Substitutions in a nanobody against a DUF4312 family protein

Our target is a DUF4312 family protein from Bacillaceae, and the chain we are working with may be a single domain of it.

Its sequence is: MNKKITDYIYVHGKGSSKKKAVSQALAKIQSEVMRKYHDHMIIRVEPLDVEISNSEEEKYIEKFLFFFFKREKINVSVELKITVSLFLLELCRENRGGWNV

The site lies where helix meets strand, taking in helical target residues between K19 and M34 and a strand stretch from M41 to V50.

The binder is a nanobody, and it starts from this sequence: QVQLQESGGGLVQPGGSLRLSCAASGLFAAAYLMGWFRQAPGKEREFVAMIPPSGGGTDYADSVKGRFTISRDNGKNTVYLQMDSLKPEDTAVYYCAAASFFLRPLREPSDYDSWGQGTQVTVSS

Co-folded model of the target and the binder:
Amino acid sequence: MNKKITDYIYVHGKGSSKKKAVSQALAKIQSEVMRKYHDHMIIRVEPLDVEISNSEEEKYIEKFLFFFFKREKINVSVELKITVSLFLLELCRENRGGWNV
Amino acid sequence: QVQLQESGGGLVQPGGSLRLSCAASGLFAAAYLMGWFRQAPGKEREFVAMIPPSGGGTDYADSVKGRFTISRDNGKNTVYLQMDSLKPEDTAVYYCAAASFFLRPLREPSDYDSWGQGTQVTVSS
Repeated sequence: MNKKITDYIYVHGKGSSKKKAVSQALAKIQSEVMRKYHDHMIIRVEPLDVEISNSEEEKYIEKFLFFFFKREKINVSVELKITVSLFLLELCRENRGGWNV
Repeated sequence: QVQLQESGGGLVQPGGSLRLSCAASGLFAAAYLMGWFRQAPGKEREFVAMIPPSGGGTDYADSVKGRFTISRDNGKNTVYLQMDSLKPEDTAVYYCAAASFFLRPLREPSDYDSWGQGTQVTVSS
């Protein structure tokens, strides 16, 4: 039986900028949906909306040539809350007990 | 929704190389599966290559395996097609395409939701 549902998934990303961290996180939408809905056949995944639910920056100093040169680097980590519309087919429903389900 | 713009086409001699680029725009561009198709004059649009959002699990048409390489840079929302050892039969308009993920092979044009305008590749002596 085909279902259309709306759900929220969370994906994480890291990068040298917020844009890169967000892009890396967005690339994980399909794999996260597949993980969460492993007992379904996923017909279609449609991302509808995104919110940054957490964002962290860490600045650090990169040194080379025995401390002769320094430069500042940034690590950005983000968590995104993705609103998705899913078109699913349930694969299996066994041993659900007696008739009164 | 994603919008696609190809570039990098041109004239090249047999045995030469070209690198096509496909710039993707839109909020969820990094979430889409991307593919390359080509259409020679008088022929139907045919599958060339595809790459999932993760960058792994690529697929190629038999006619281009070992010569073409698809890759993506999700930081730039760009997909590339490196074309090496080009032959006259590679002459075509090359199209970039994007799809939501499906649990089936994505080798047919009807599997893709969005298309670019195409870039001409000509291989002639």

Residues are numbered sequentially along each chain, without an antibody numbering scheme. Every structure and every change in binding described here is computed, and none is measured. Each design is made from the best one so far, which we call the parent, and is compared with it. The starting nanobody has no reliably predicted position on the target.

We begin with three substitutions in the binder: L to F at position 27 and A to W at position 30, both in CDR1, and F to L at position 101 in CDR3. Together they are predicted to weaken binding. Neither this design nor its parent can be placed on the target with confidence, so there are no contacts to explain the result. We keep the starting sequence.

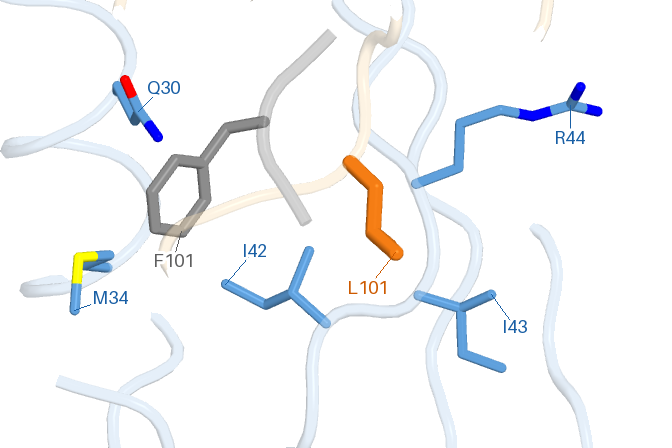
F to L at binder position 101, with the old side chain in gray, the new one in orange, and target residues Q30, M34, I42, I43 and R44 in blue. Throughout, dashed lines are the polar contacts of just the one model drawn; the text counts only contacts that most of the models share.

Next comes F to M at position 28, in CDR1, which is expected to reduce affinity. A flexible chain replaces an aromatic ring, but the binding geometry is still uncertain, and we cannot say what either one touches. The parent stays.

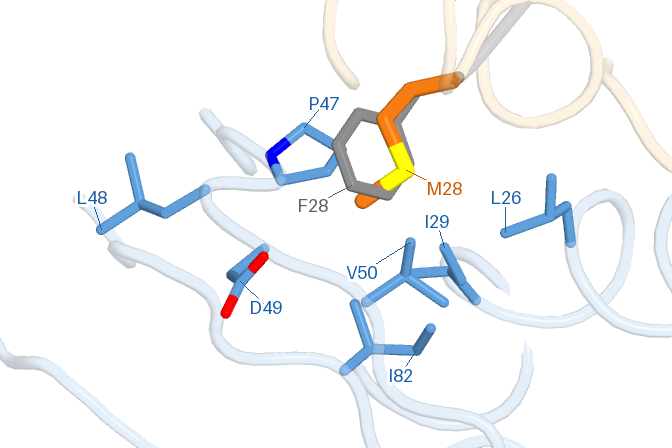
F to M at binder position 28, with target residues including L26, P47, L48, D49 and V50.

Now we combine L to R at position 27, F to L at position 101 and F to V at position 102. This design is predicted to strengthen binding greatly, and it gives us an interface we can read. Binder R27 forms a salt bridge with target D49 and a hydrogen bond to the backbone of target L48. In CDR3, L101 rests against target I43 and R44, while V102 nestles among target Q30, M34, I42, I43 and V45 and pairs its backbone with that of I43.

Valine favors an extended backbone, so it may suit a loop lying alongside a target strand, and arginine offers D49 an opposite charge that leucine could not. Since the substitutions arrive together, we cannot credit any one of them. All three go forward in the new parent.

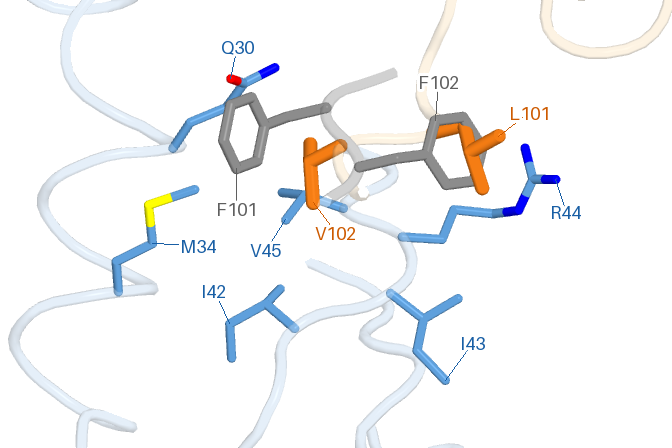
F to V at binder position 102 and F to L at position 101, with target Q30, M34, I42, I43, R44 and V45.

Close by in CDR3, S to A at position 100 is predicted to stabilize the complex. The serine hydrogen-bonds to target R44 and E46 and lies against R44. In this model alanine gives up those contacts but keeps the backbone hydrogen bond to target V45. Meanwhile binder L103 gains a backbone hydrogen bond with target I43, although binder V102 loses touch with target M34. Perhaps better pairing along the strand is worth more than the hydroxyl's interactions. We carry A100 forward.

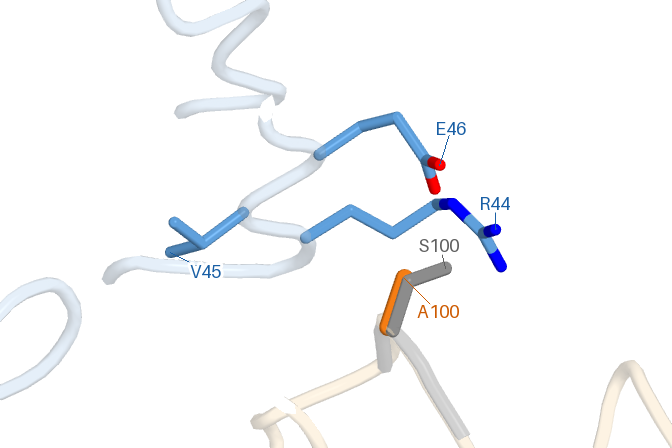
S to A at binder position 100, with target R44, V45 and E46.

Back in CDR1, F to W at position 28 is predicted to diminish binding sharply. The parent's phenylalanine sits between helix and strand, against target L26, P47, L48, D49 and V50. Tryptophan keeps these neighbors and also reaches target I29 and I82, but binder R27 loses its hydrogen bond to the backbone of target L48. The larger ring may displace the loop, so touching more of the target need not mean fitting it better. We keep F28.

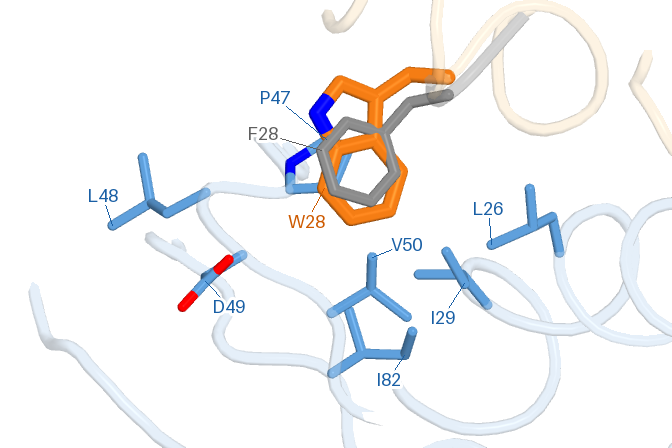
F to W at binder position 28, with target L26, I29, P47 through V50, and I82.

At the same spot, F to L at position 28 is predicted to leave binding about unchanged. Leucine still meets target P47 through V50 but no longer reaches L26, and binder R27 again loses its bond to target L48. In return, binder A30 now touches target L26 and binder A31 touches target P47. These neighbors seem to compensate for the smaller side chain. With no clear gain, the parent stands.

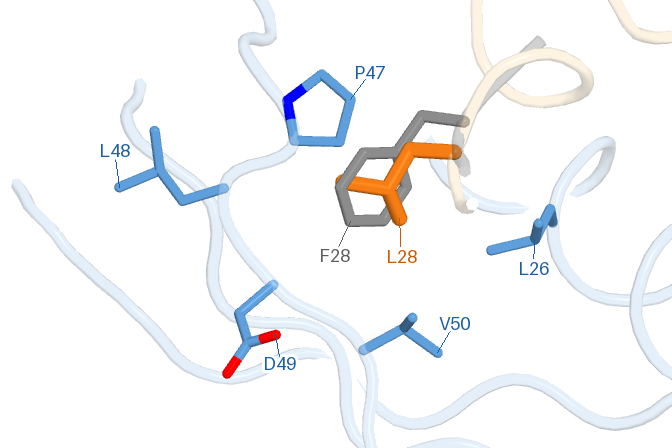
F to L at binder position 28, with target L26 and P47 through V50.

Then we have F to Y at position 28, which is expected to reduce affinity greatly. The nanobody can no longer be placed reliably, so we have no new contacts to inspect. Tyrosine adds only a hydroxyl, and a plausible inference is that this polar group is poorly accommodated in the largely hydrophobic patch around target L26, P47 and V50. The substitution is dropped.

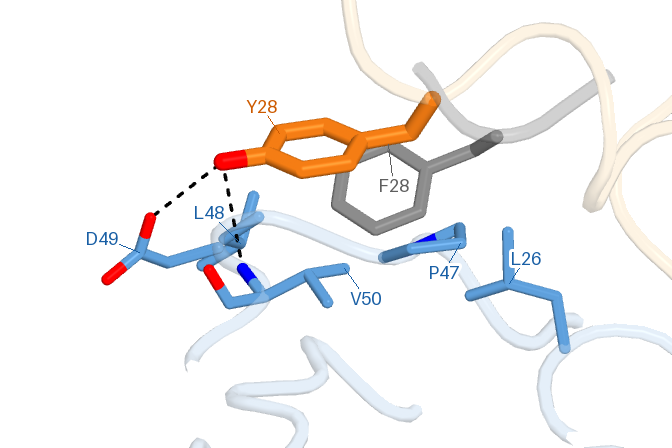
F to Y at binder position 28, with target L26 and P47 through V50.

Further along CDR1, Y to N at position 32 is predicted to destabilize the complex severely. The parent's tyrosine hydrogen-bonds to target E46 and leans on target P47, whereas the new design has no dependable binding geometry. Asparagine can form hydrogen bonds too, but it probably lacks the reach and the flat surface to do both jobs. Y32 stays.

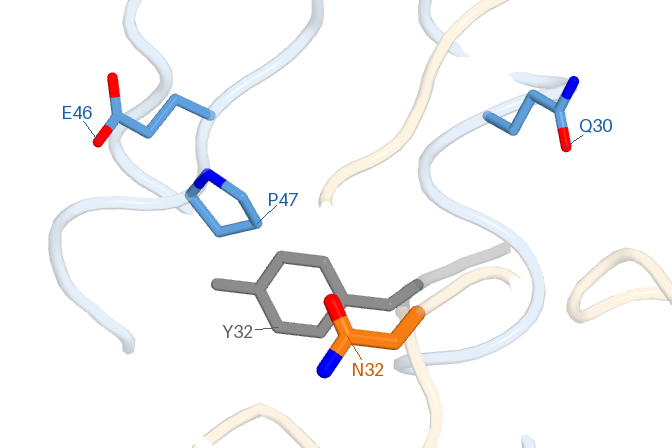
Y to N at binder position 32, with target Q30, E46 and P47.

Our next design changes all three loops, with F to Y at position 28, P to A at position 53 in CDR2, and V to I at position 102. It is predicted to weaken binding greatly. In the parent, P53 lies against target A27 and Q30, while F28 and V102 each bridge helix and strand. The new model is too uncertain to show what becomes of those contacts. Tyrosine at position 28 could account for the loss by itself, so we learn little about the other substitutions, and none is kept.

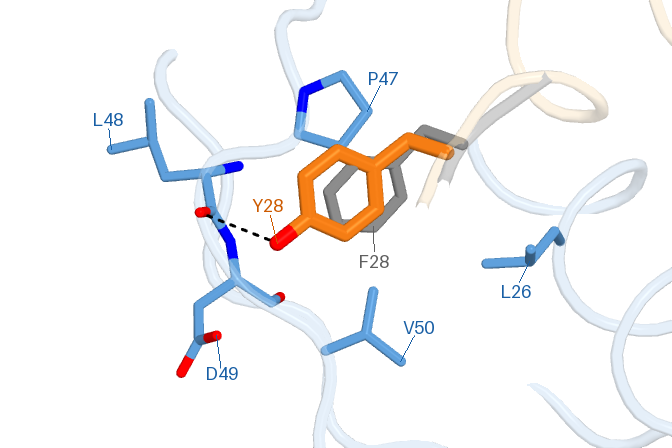
F to Y at binder position 28 in the combined design, with target L26 and P47 through V50.

Toward the end of CDR3, D to E at position 113 is predicted to diminish binding. Either acid forms a salt bridge with target R44, and binder A100 now also touches that arginine. However, the backbone of binder A31 loses its hydrogen bond to target Q30, and binder L103 loses its backbone pairing with target I43. The longer side chain may keep its salt bridge at the price of shifting the loops. We retain the aspartate.

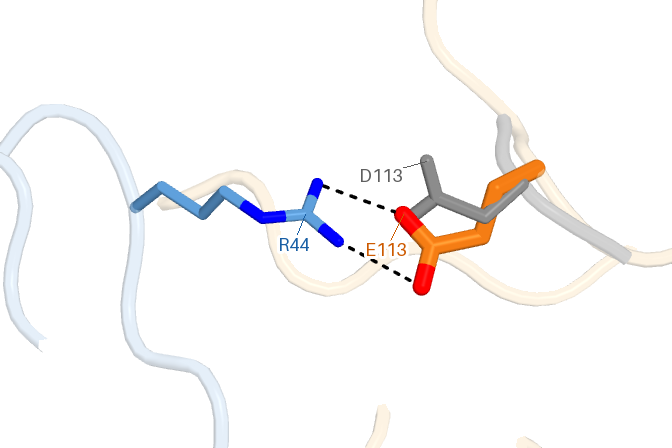
D to E at binder position 113, with target R44.

In CDR2, P to Y at position 53 is expected to reduce affinity steeply. Proline sits compactly against target A27 and Q30, and with tyrosine no trustworthy arrangement emerges. There may be too little room beside the helix for a large ring, or the loop may need proline's rigidity. The parent is unchanged.

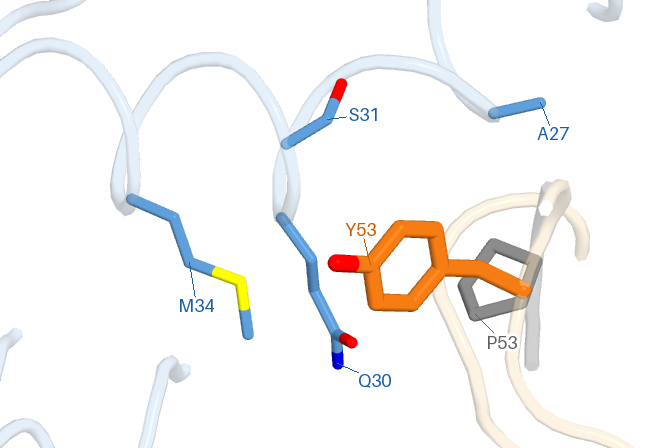
P to Y at binder position 53, with target A27, Q30, S31 and M34.

We also have P to S at position 53, and this is predicted to destabilize the complex greatly. Serine replaces proline's packing with hydrogen bonds to target Q30 and the backbone of target A27. Because serine is small, bulk alone cannot explain the results at this position. More likely, proline's nonpolar ring and constrained backbone supply something these hydrogen bonds cannot. P53 remains.

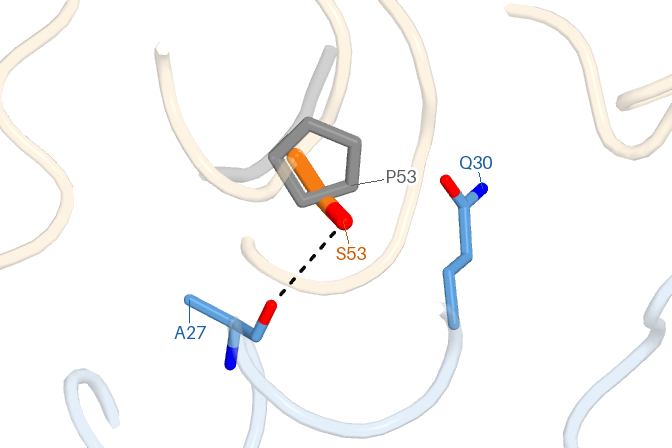
P to S at binder position 53, with target A27 and Q30.

Returning to CDR1, we make A to V at position 30, which is predicted to weaken binding by a wide margin. Alanine touches target S23, while valine touches target L26 instead. A branched side chain may sit awkwardly against the helix, though this exchange of contacts hardly explains so large an effect. We keep alanine.

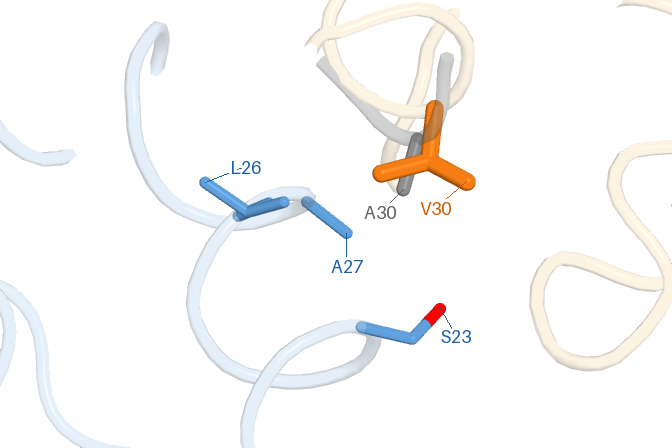
A to V at binder position 30, with target S23, L26 and A27.

Three CDR1 substitutions now come together: R to K at position 27, F to L at position 28 and Y to S at position 32. The design is predicted to diminish binding severely. In the parent these residues engage the target strand from E46 to V50, and after the change the nanobody's placement is unresolved. Leucine alone is tolerated at position 28, and the earlier replacement of Y32 is costly, so losing the tyrosine is a reasonable suspect. Lysine or the combination could also contribute. All three are set aside.

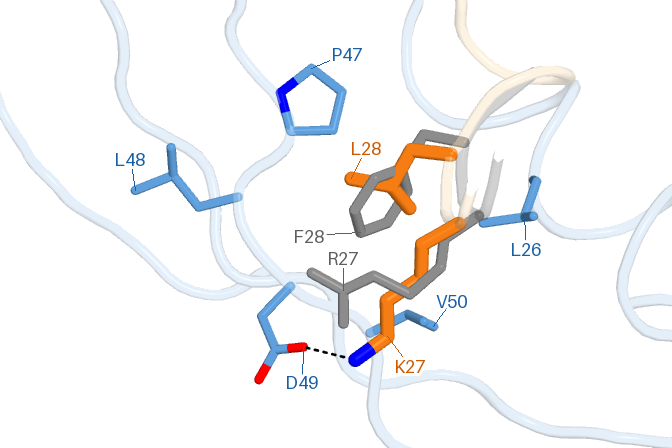
F to L at binder position 28 and R to K at position 27, with target L26 and P47 through V50.

In CDR3, D to N at position 113 is expected to reduce affinity greatly. Asparagine has nearly the same shape without the charge, and the salt bridge with target R44 becomes a hydrogen bond. As with glutamate, the bonds from binder A31 to target Q30 and from binder L103 to target I43 disappear. Taken together, the two designs suggest that both charge and length matter, with charge mattering more. D113 stays.

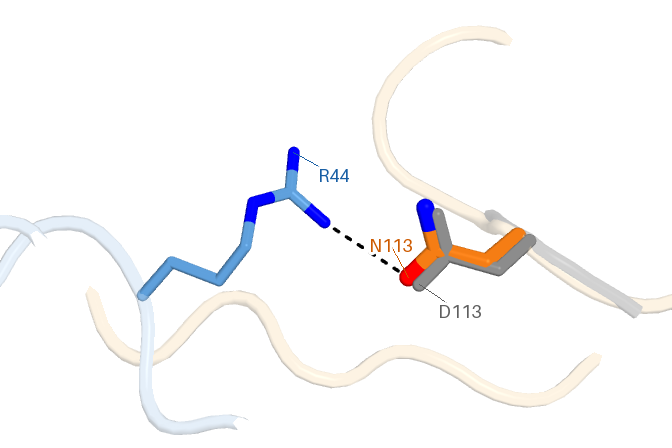
D to N at binder position 113, with target R44.

At the edge of CDR1, L to T at position 33 is predicted to boost binding. Leucine only grazes target Q30, whereas threonine hydrogen-bonds to it, and binder V102 regains contact with target M34. A small polar side chain seems a better partner for the glutamine's amide, and it may let CDR3 settle against the helix. This design becomes the parent.

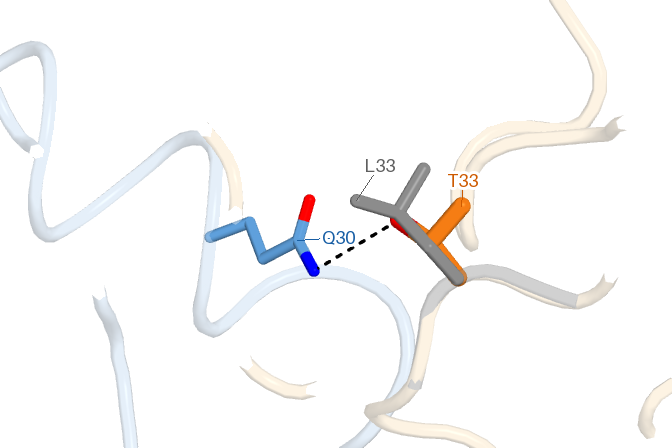
L to T at binder position 33, with target Q30.

From that parent, A to M at position 30 is predicted to weaken binding. Alanine's contact with target S23 gives way to glancing contacts with target L26 and A27, and binder A100 stops touching target E46. Binder D113 is no longer close to the like charge of target E46, but any relief is apparently too small to compensate. As with valine, a larger residue seems to fit less well here, and we keep A30.

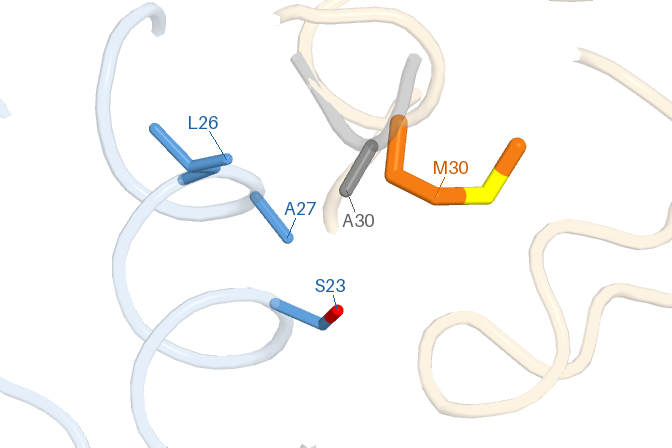
A to M at binder position 30, with target S23, L26 and A27.

The best design overall therefore carries L to R at position 27, L to T at position 33, S to A at position 100, F to L at position 101 and F to V at position 102. Its interface is modelled with confidence, and it is predicted to bind far more strongly than the starting nanobody.

Its sequence is: QVQLQESGGGLVQPGGSLRLSCAASGRFAAAYTMGWFRQAPGKEREFVAMIPPSGGGTDYADSVKGRFTISRDNGKNTVYLQMDSLKPEDTAVYYCAAAALVLRPLREPSDYDSWGQGTQVTVSS

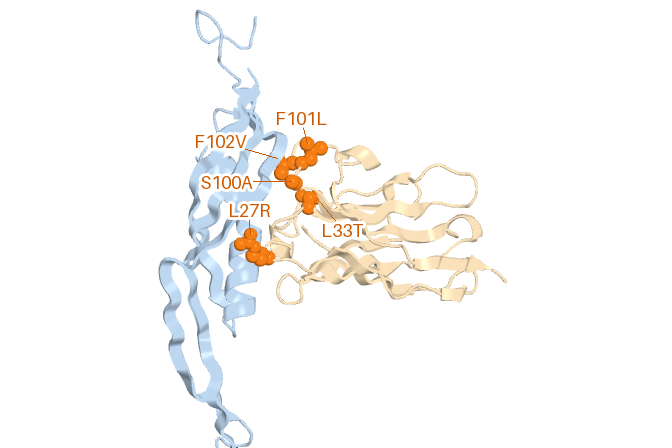
The whole final complex, with the target in pale blue, the binder in pale orange, and the side chains that differ from the start as orange spheres.

So what does this target want from a binder? The predictions favor a CDR3 that pairs backbone to backbone with target I43 and V45, using the small to medium aliphatic residues A100, L101, V102 and L103. They also favor complementary charges along that strand, with binder R27 facing target D49 and the short acidic D113 facing target R44.

In CDR1, they favor phenylalanine at position 28 for the hydrophobic patch, with leucine about as good, and tyrosine at position 32 to span target E46 and P47. Against the helix they favor compact binder residues: alanine at 30, proline at 53, and threonine at 33 to hydrogen-bond with target Q30.

They argue against tryptophan or tyrosine at binder position 28, extra bulk at 30, replacing Y32 or P53, and lengthening or neutralizing D113. Added side-chain contacts are generally a poor trade here when they cost a hydrogen bond to the target's backbone.